Q: The target is an IPT/TIG domain-containing protein from Streptomyces platensis.

Target sequence: MPISPNQGSPGGGFAATLTGTGLAGATVVRFGSKPATVTASSPTPVSVVAPSGAGVVDTTVTTPGGTSNPVPFYYVLPPVILDVSPTSGPLAGGSTVTVTGRLLYLL

Starting minibinder: QRMIDFTAILKLPKPYPDHKEYAIKFITNGLTPEELERIVKELEKNGKVVFYKKDPDGDLVRVEMTKN

Predicted starting complex, target first:
Amino acid sequence: MPISPNQGSPGGGFAATLTGTGLAGATVVRFGSKPATVTASSPTPVSVVAPSGAGVVDTTVTTPGGTSNPVPFYYVLPPVILDVSPTSGPLAGGSTVTVTGRLLYLL
Amino acid sequence: QRMIDFTAILKLPKPYPDHKEYAIKFITNGLTPEELERIVKELEKNGKVVFYKKDPDGDLVRVEMTKN
């Protein structure tokens, strides 16, 4: 059962989808111990709004038929990009691009 | 709270009209906390790390990252 995206902001509030078989009639979607708001339910996909959280959590879908296998979801801050050079290149491709930025982790 | 300044070198797998847009999407997406921890450990230990990552189009891109 994949989840897309499989990572996001600790603040939550973004959309995510769970795909797989046997997801019809989803009653509960959980991100760790927290329930997610189900915005659309079908045999696949199940659409939700992710709750707030921290670290890595298991996501599951519960239907009348049972609870799905867990799939990890990661609460992370993205890297910050400061500069990208060159900003464009030839139509034939082959550009080598230099990126500067900052890695931020575990706030 | 931790922060590492980096320089990364990428060879683009396709021509893209906006390199900045591509690089932002590529680098800010798809790194798990486990992958980030490994990259940070290598940068702190060796000052440099090389890894491969799929971009949004599904192409595998080699990243050479150096701690500033």

A: Every structure and effect discussed here comes from computational prediction, not measurement.

Q: What is the expected effect on binding of the binder replacements Lys20Ile and Thr32Leu?

A: Essentially none is predicted, so the starting design remains the current lead. In the first helix, Ile20 keeps the lysine's contact with target Val84 and also reaches Thr87. In the following loop, Thr32 only grazes target Gln7, and Leu32 finds no lasting partner.

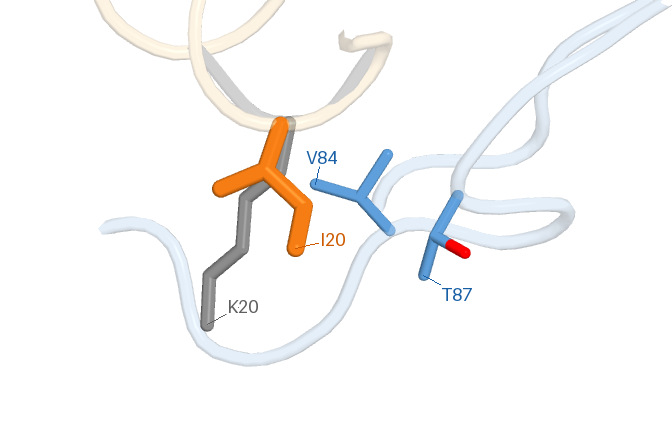
Lys20Ile beside target Val84 and Thr87, with the old side chain gray, the new one orange and target residues blue. Each close-up shows one of several predicted models, with close polar atoms joined by dashes; the text follows the consensus of the predictions, so the two can differ.

Q: Would Leu10Lys with Leu36Met be a step backward?

A: Yes, predicted binding worsens, and the lead stays. Leu10, in the binder's first strand, pairs backbones with target Val97, while Leu36, in the second helix, rests on target Leu103. The mutant has no reliable pose. A charge beside valine may be unwelcome, but either replacement could be responsible.

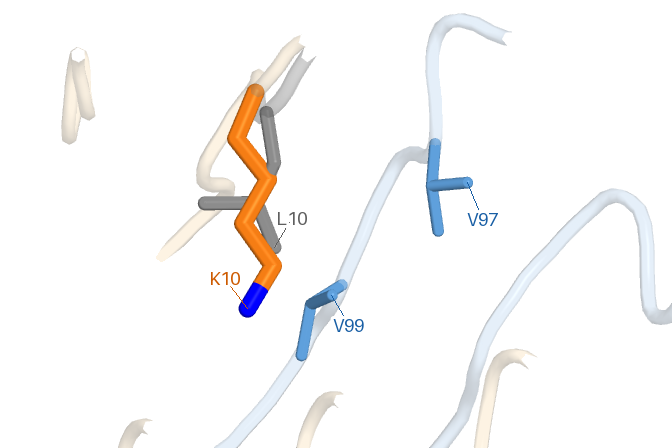
Leu10Lys near target Val97 and Val99, with the mutant overlaid on the earlier pose.

Q: Does Leu12Glu give better affinity than the current lead has?

A: No, predicted affinity is poorer, and it is dropped. Leu12 hydrogen-bonds through its backbone to target Ser95 and lays its side chain against Val97. The mutant cannot be placed with confidence, plausibly because a carboxylate is costly to bury against that nonpolar surface.

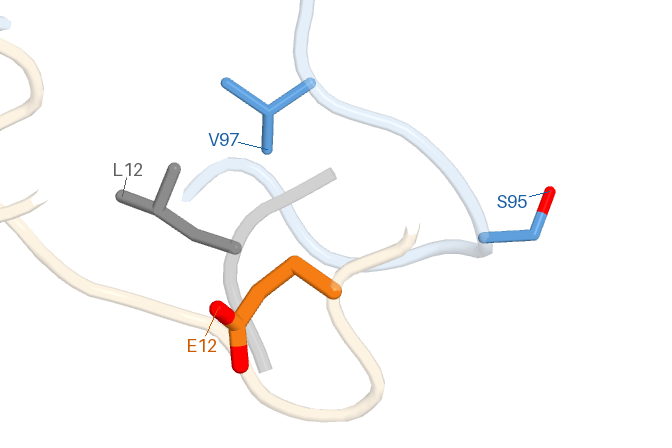
Leu12Glu beside target Ser95 and Val97.

Q: Is Arg2Tyr with Thr28Met an improvement or a regression?

A: Neither; it is modelled on par, and the lead stands. Tyr2 keeps the first strand's backbone bond and packing with target Tyr105, and adds Leu107. In the first helix, Thr28 brushes target Pro78, Pro79 and Ile81, and Met28 only Pro79. Binder Leu36 also loses target Leu103.

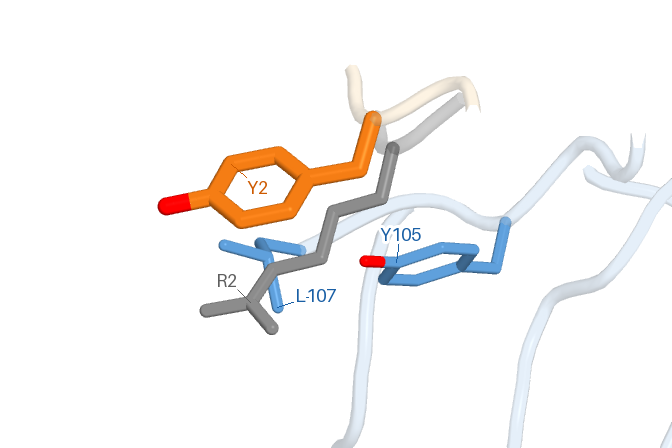
Arg2Tyr by target Tyr105 and Leu107, with the old binder overlaid on the new pose.

Q: Can Lys20Arg with Pro33Gly be regarded as beneficial for engaging the target?

A: Yes, the pair is predicted to help, and this mutant becomes the current lead. Arg20 lies against target Val84 as the lysine does. Pro33, in the second helix, has no steady contact, whereas the backbones of Gly33 and binder Leu31 both hydrogen-bond to target Gln7. Binder Leu36 shifts from target Leu103 to Val76. Glycine's flexibility may let this corner settle closer, though neither replacement is tested alone.

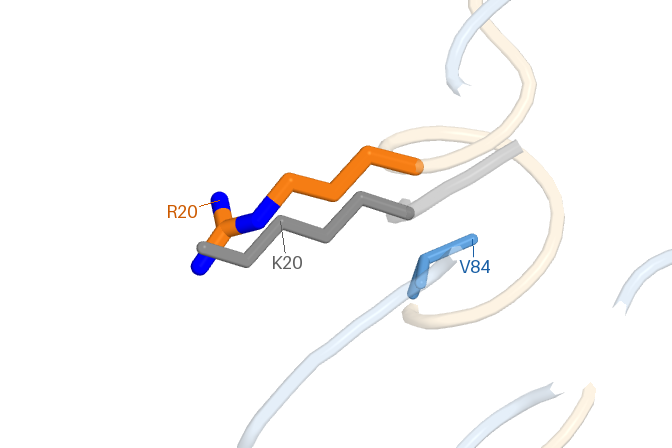
Lys20Arg beside target Val84.

Q: Would Leu36Glu with Val40Tyr leave the binder binding any differently?

A: Yes, more weakly in the prediction, so neither is kept. Both sit in the second helix. Glu36 all but loses leucine's contact with target Val76, while Tyr40 still meets target Tyr105. The charge may suit this greasy patch poorly, or the larger ring may crowd it.

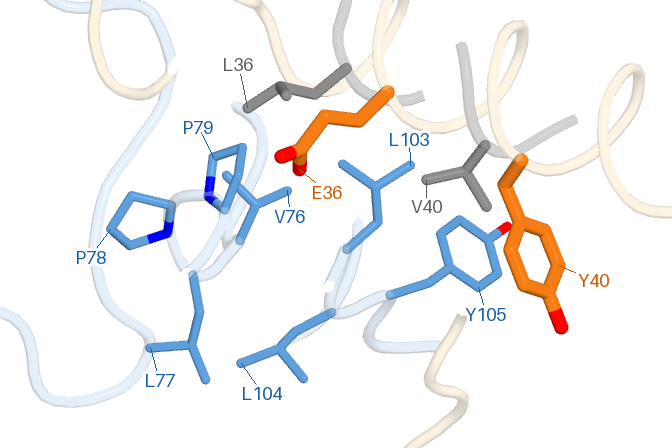
Leu36Glu and Val40Tyr near target Val76, Leu103 and Tyr105.

Q: What should Arg2Tyr with Leu36Phe do to binding?

A: No real effect is expected, and the lead is unchanged. Tyr2 reproduces the contacts arginine now makes with target Tyr105 and Leu107. Phe36 keeps target Val76 and extends to Leu103 and Tyr105, so the patch seems to accept a larger hydrophobic group without rewarding it.

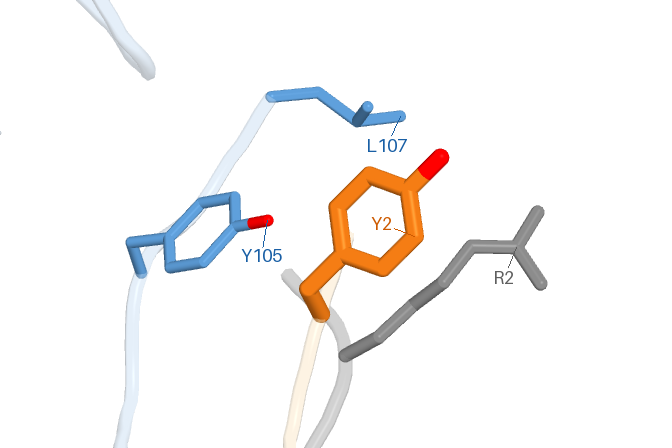
Arg2Tyr beside target Tyr105 and Leu107.

Q: Would Gln1Asp with Thr28Val set the binder back?

A: No, in the prediction it is more like standing still, so the lead stays. The terminal residue still touches target Leu106, and Val28, similar in shape to threonine, still meets Ile81. Elsewhere, binder Leu36 gains target Pro79, while a few contacts lapse, including binder Leu31's bond to target Gln7.

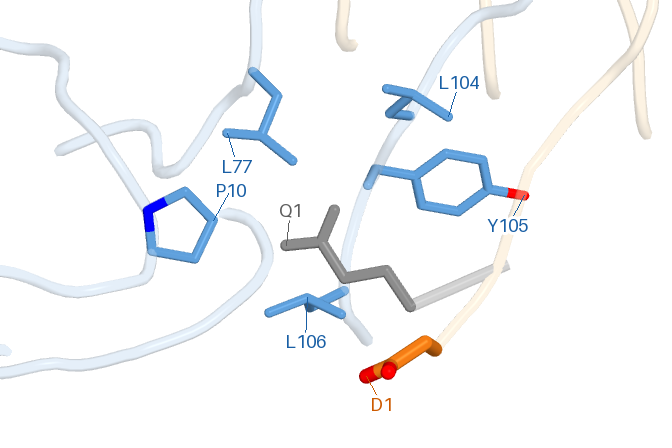
Gln1Asp near target Pro10, Leu104 and Leu106.

Q: Does Gln1Asn improve on the current lead's affinity?

A: No, predicted affinity is about equal, and it is not adopted. The shorter amide rests on target Leu106 just as glutamine does, suggesting that length matters little at this end of the chain.

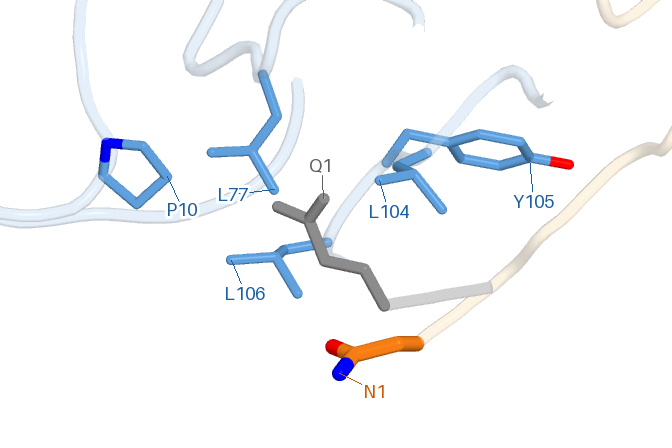
Gln1Asn near target Pro10, Leu104 and Leu106.

Q: Is Leu10Gln with Leu36Ala a gain or a regression for binding?

A: A predicted regression, so the lead stands. Gln10 preserves the backbone bond to target Val97, but Ala36 no longer reaches Val76. Lost hydrophobic bulk at 36 is a plausible cause, though a polar side chain at 10 may contribute.

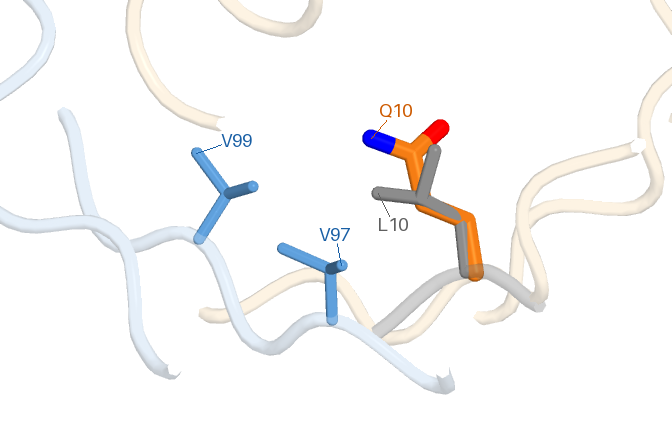
Leu10Gln beside target Val97 and Val99.

Q: Can Tyr22Asp with Glu37Leu be considered beneficial?

A: Yes, the predicted benefit is large, and this mutant becomes the current lead. Position 22, in the first helix, has no steady target contact either way. In the second helix, Glu37 merely skims target Tyr74, whereas Leu37 nestles against Gly55, Val56, Tyr74 and Val76. Binder Phe6 also gains target Pro79. Covering a nonpolar patch with leucine instead of a charge is the likely explanation, although Asp22's share is not isolated.

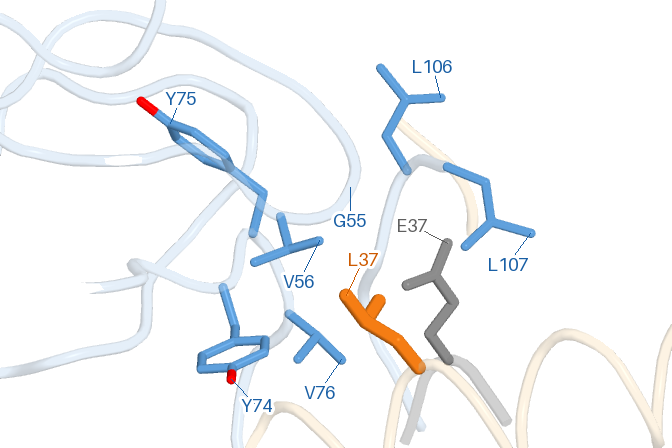
Glu37Leu among target Gly55, Val56, Tyr74 and Val76.

Q: Would Asp18Leu with Gly33Asp change how the binder holds the target?

A: Yes, it is predicted to bind far more weakly, and both are discarded. Asp18, in the first helix, lightly touches target Thr87, and Gly33 sits just within reach of target Gln7, Tyr74 and Val76. No dependable pose emerges. Aspartate may not fit where glycine does, or losing Asp18 may unsettle the start of its helix.

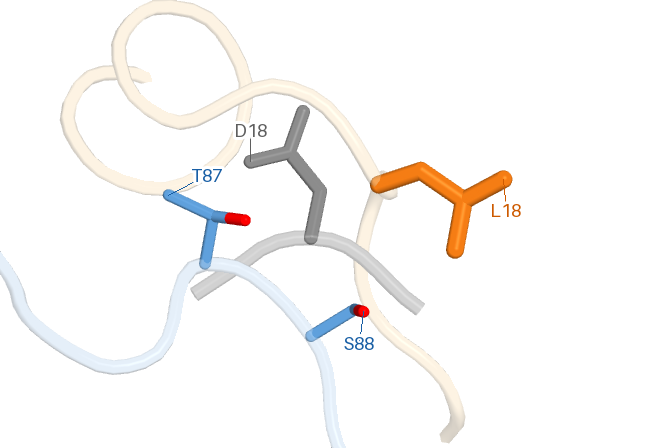
Asp18Leu near target Thr87 and Ser88, with the mutant overlaid on the earlier pose.

Q: What effect is expected from Pro15Ser with Ala23Tyr?

A: Binding is expected to fall sharply, so the lead stays. Pro15, in the loop after the first strand, lies on target Leu91 and Gly93. Ala23, in the first helix, fits against target Ile81 and Val99. The mutant's placement is uncertain; tyrosine may be too bulky there, and serine may loosen the loop.

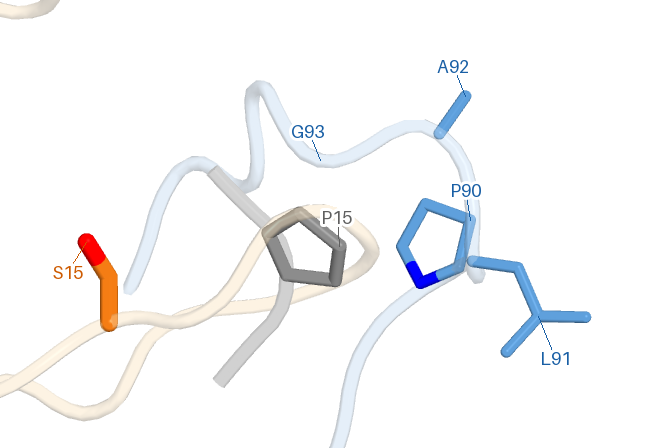
Pro15Ser near target Leu91 and Gly93, with the mutant overlaid on the earlier pose.

Q: Would His19Ala be a step backward?

A: No, a predicted step forward, and it becomes the current lead. His19, in the first helix, lies along the target loop from Pro86 to Gly89, hydrogen-bonding to its backbone, and touches Val97. Ala19 only grazes target Ser95 and Val97. However, binder Lys14 gains a backbone bond to target Ser95, and binder Leu10 and Thr7 pick up target Val99 and Thr100. Removing the ring may let the neighbouring strand and loop seat better.

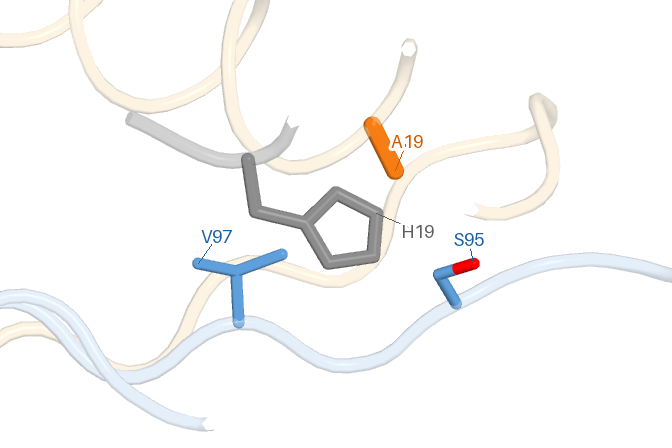
His19Ala by target Ser95 and Val97, with the old binder overlaid on the new pose.

Q: Does Gln1Asp alone give better affinity than the current lead has?

A: No, computed affinity is about the same, and glutamine stays. Either residue touches target Pro10 and Leu104, so the terminus appears to tolerate a negative charge.

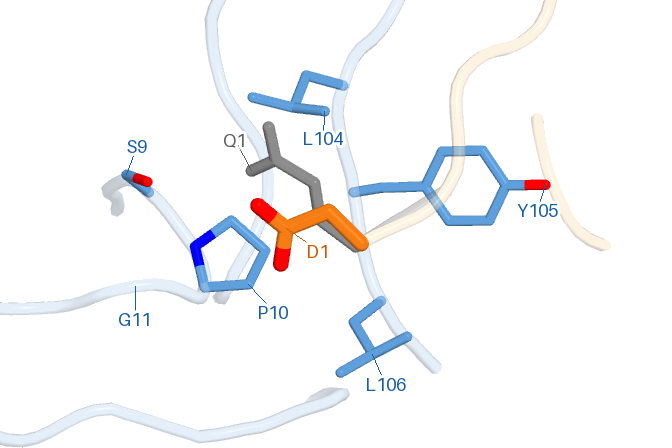
Gln1Asp near target Pro10 and Leu104.

Q: Is Asn29Gln an improvement or a regression?

A: Neither; predicted binding is level, and the lead is unchanged. Neither amide at this first-helix position has steady contact with the target. A new backbone bond between binder Pro13 and target Gly94 brings no evident gain.

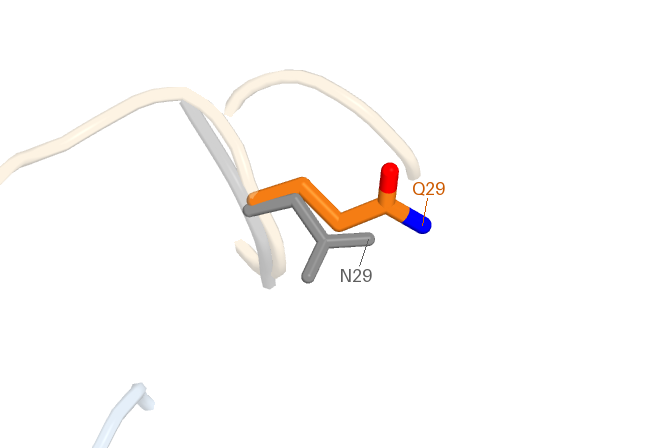
Asn29Gln, with no target residue close enough to be drawn.

Q: Can Tyr16Lys be regarded as beneficial?

A: No, it is predicted to be inconsequential, and tyrosine stays. Tyr16, in the binder's loop, covers much the same target surface that His19 once did, plus Ser95, and bonds to the backbones of Pro86 and Pro90. Lys16 only brushes target Leu91. New contacts from binder Ile9, Lys11 and Leu12 to target Thr96, Gly94 and Leu91, respectively, may compensate.

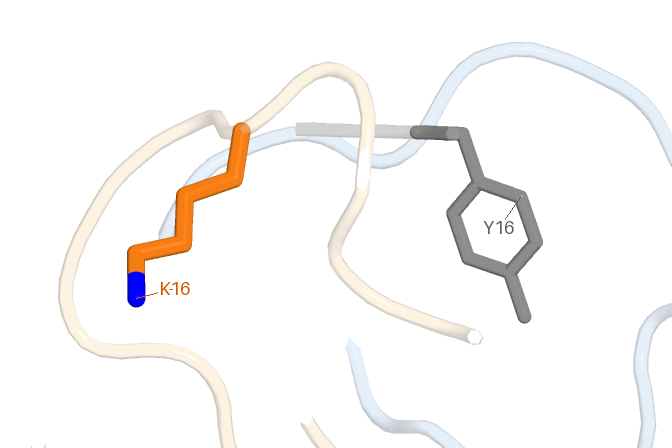
Tyr16Lys, with the old binder overlaid on the new pose and no target residue close enough to be drawn.

Q: Would Glu34Arg leave binding any different?

A: Yes, much weaker by prediction, so it is rejected. Both side chains, in the second helix, rest on target Tyr74. Binder Gln1 loses its contacts and those around the binder's loop reshuffle, but this does not clearly explain so large a drop. The charge reversal may disturb the helix or its surroundings.

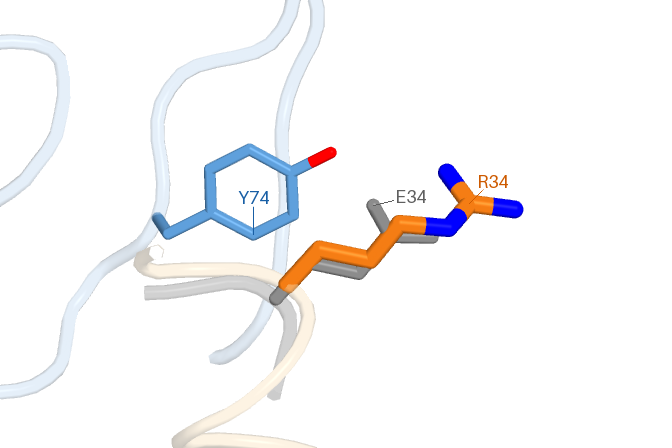
Glu34Arg beside target Tyr74.

Q: What is the expected effect of Gln1Asp with Lys54Asn?

A: They are expected to diminish binding, and the lead stands. Asp1 keeps target Pro10 and Leu104 and is neutral alone, which points to Lys54Asn or the combination. Position 54, in the second strand, has no steady target contact either way. Any effect is presumably indirect; binder Lys14 and Tyr16 lose their bonds to target Ser95 and Pro90, while other bonds form to Gly94.

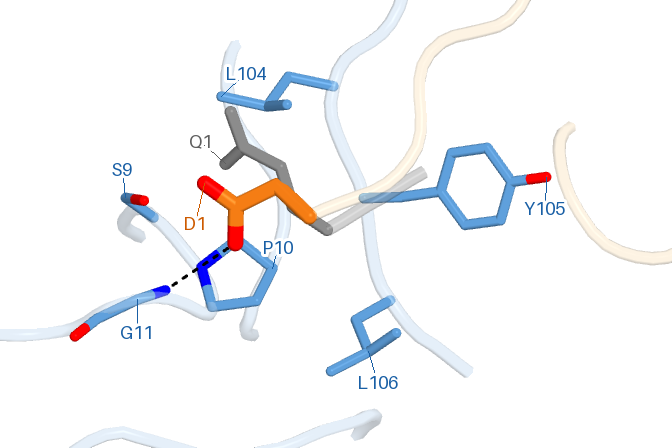
Gln1Asp near target Pro10 and Leu104.

Q: Which design comes out best overall?

A: The one carrying His19Ala, Lys20Arg, Tyr22Asp, Pro33Gly and Glu37Leu. It has a confidently modelled interface and is predicted to bind far better than the starting design.

Final sequence: QRMIDFTAILKLPKPYPDAREDAIKFITNGLTGEELLRIVKELEKNGKVVFYKKDPDGDLVRVEMTKN

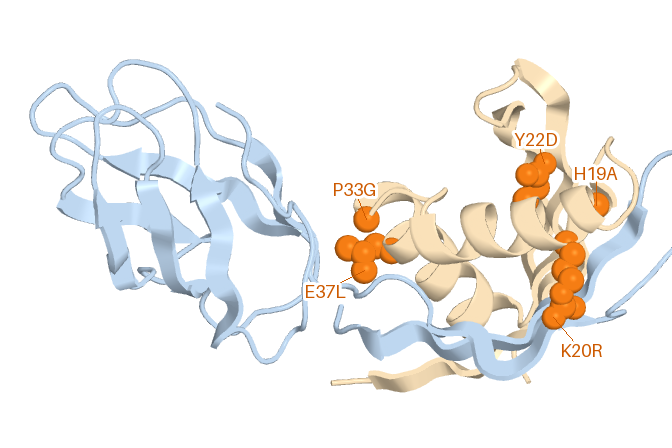
The final complex, with the target pale blue, the binder pale orange and side chains that differ from the start as orange spheres.

Q: What does this target want from a binder?

A: The predictions favor a strand, binder residues 2 to 12, pairing backbones with the target from Tyr105 back to Ser95. Along it, Ile4, Phe6, Leu10 and Leu12 supply hydrophobic packing, and Asp5 forms a salt bridge with target Arg102.

Two helices cover the adjoining nonpolar surface. In the first, the predictions favor small residues at 19 and probably 23, with Ile24 and Ile27 against target Ile81, Val84, Pro79 and Val99. In the second, they favor glycine at 33, glutamate over arginine at 34, leucine or phenylalanine at 36, and leucine at 37 against target Tyr74 and Val76.

Positions 1, 2, 16, 28 and 29 tolerate the replacements tried. Avoid glutamate at 12 and arginine at 34. On the less certain evidence of paired replacements, also avoid polar residues at 10, small or charged ones at 36, bulk at 23, aspartate at 33 and asparagine at 54.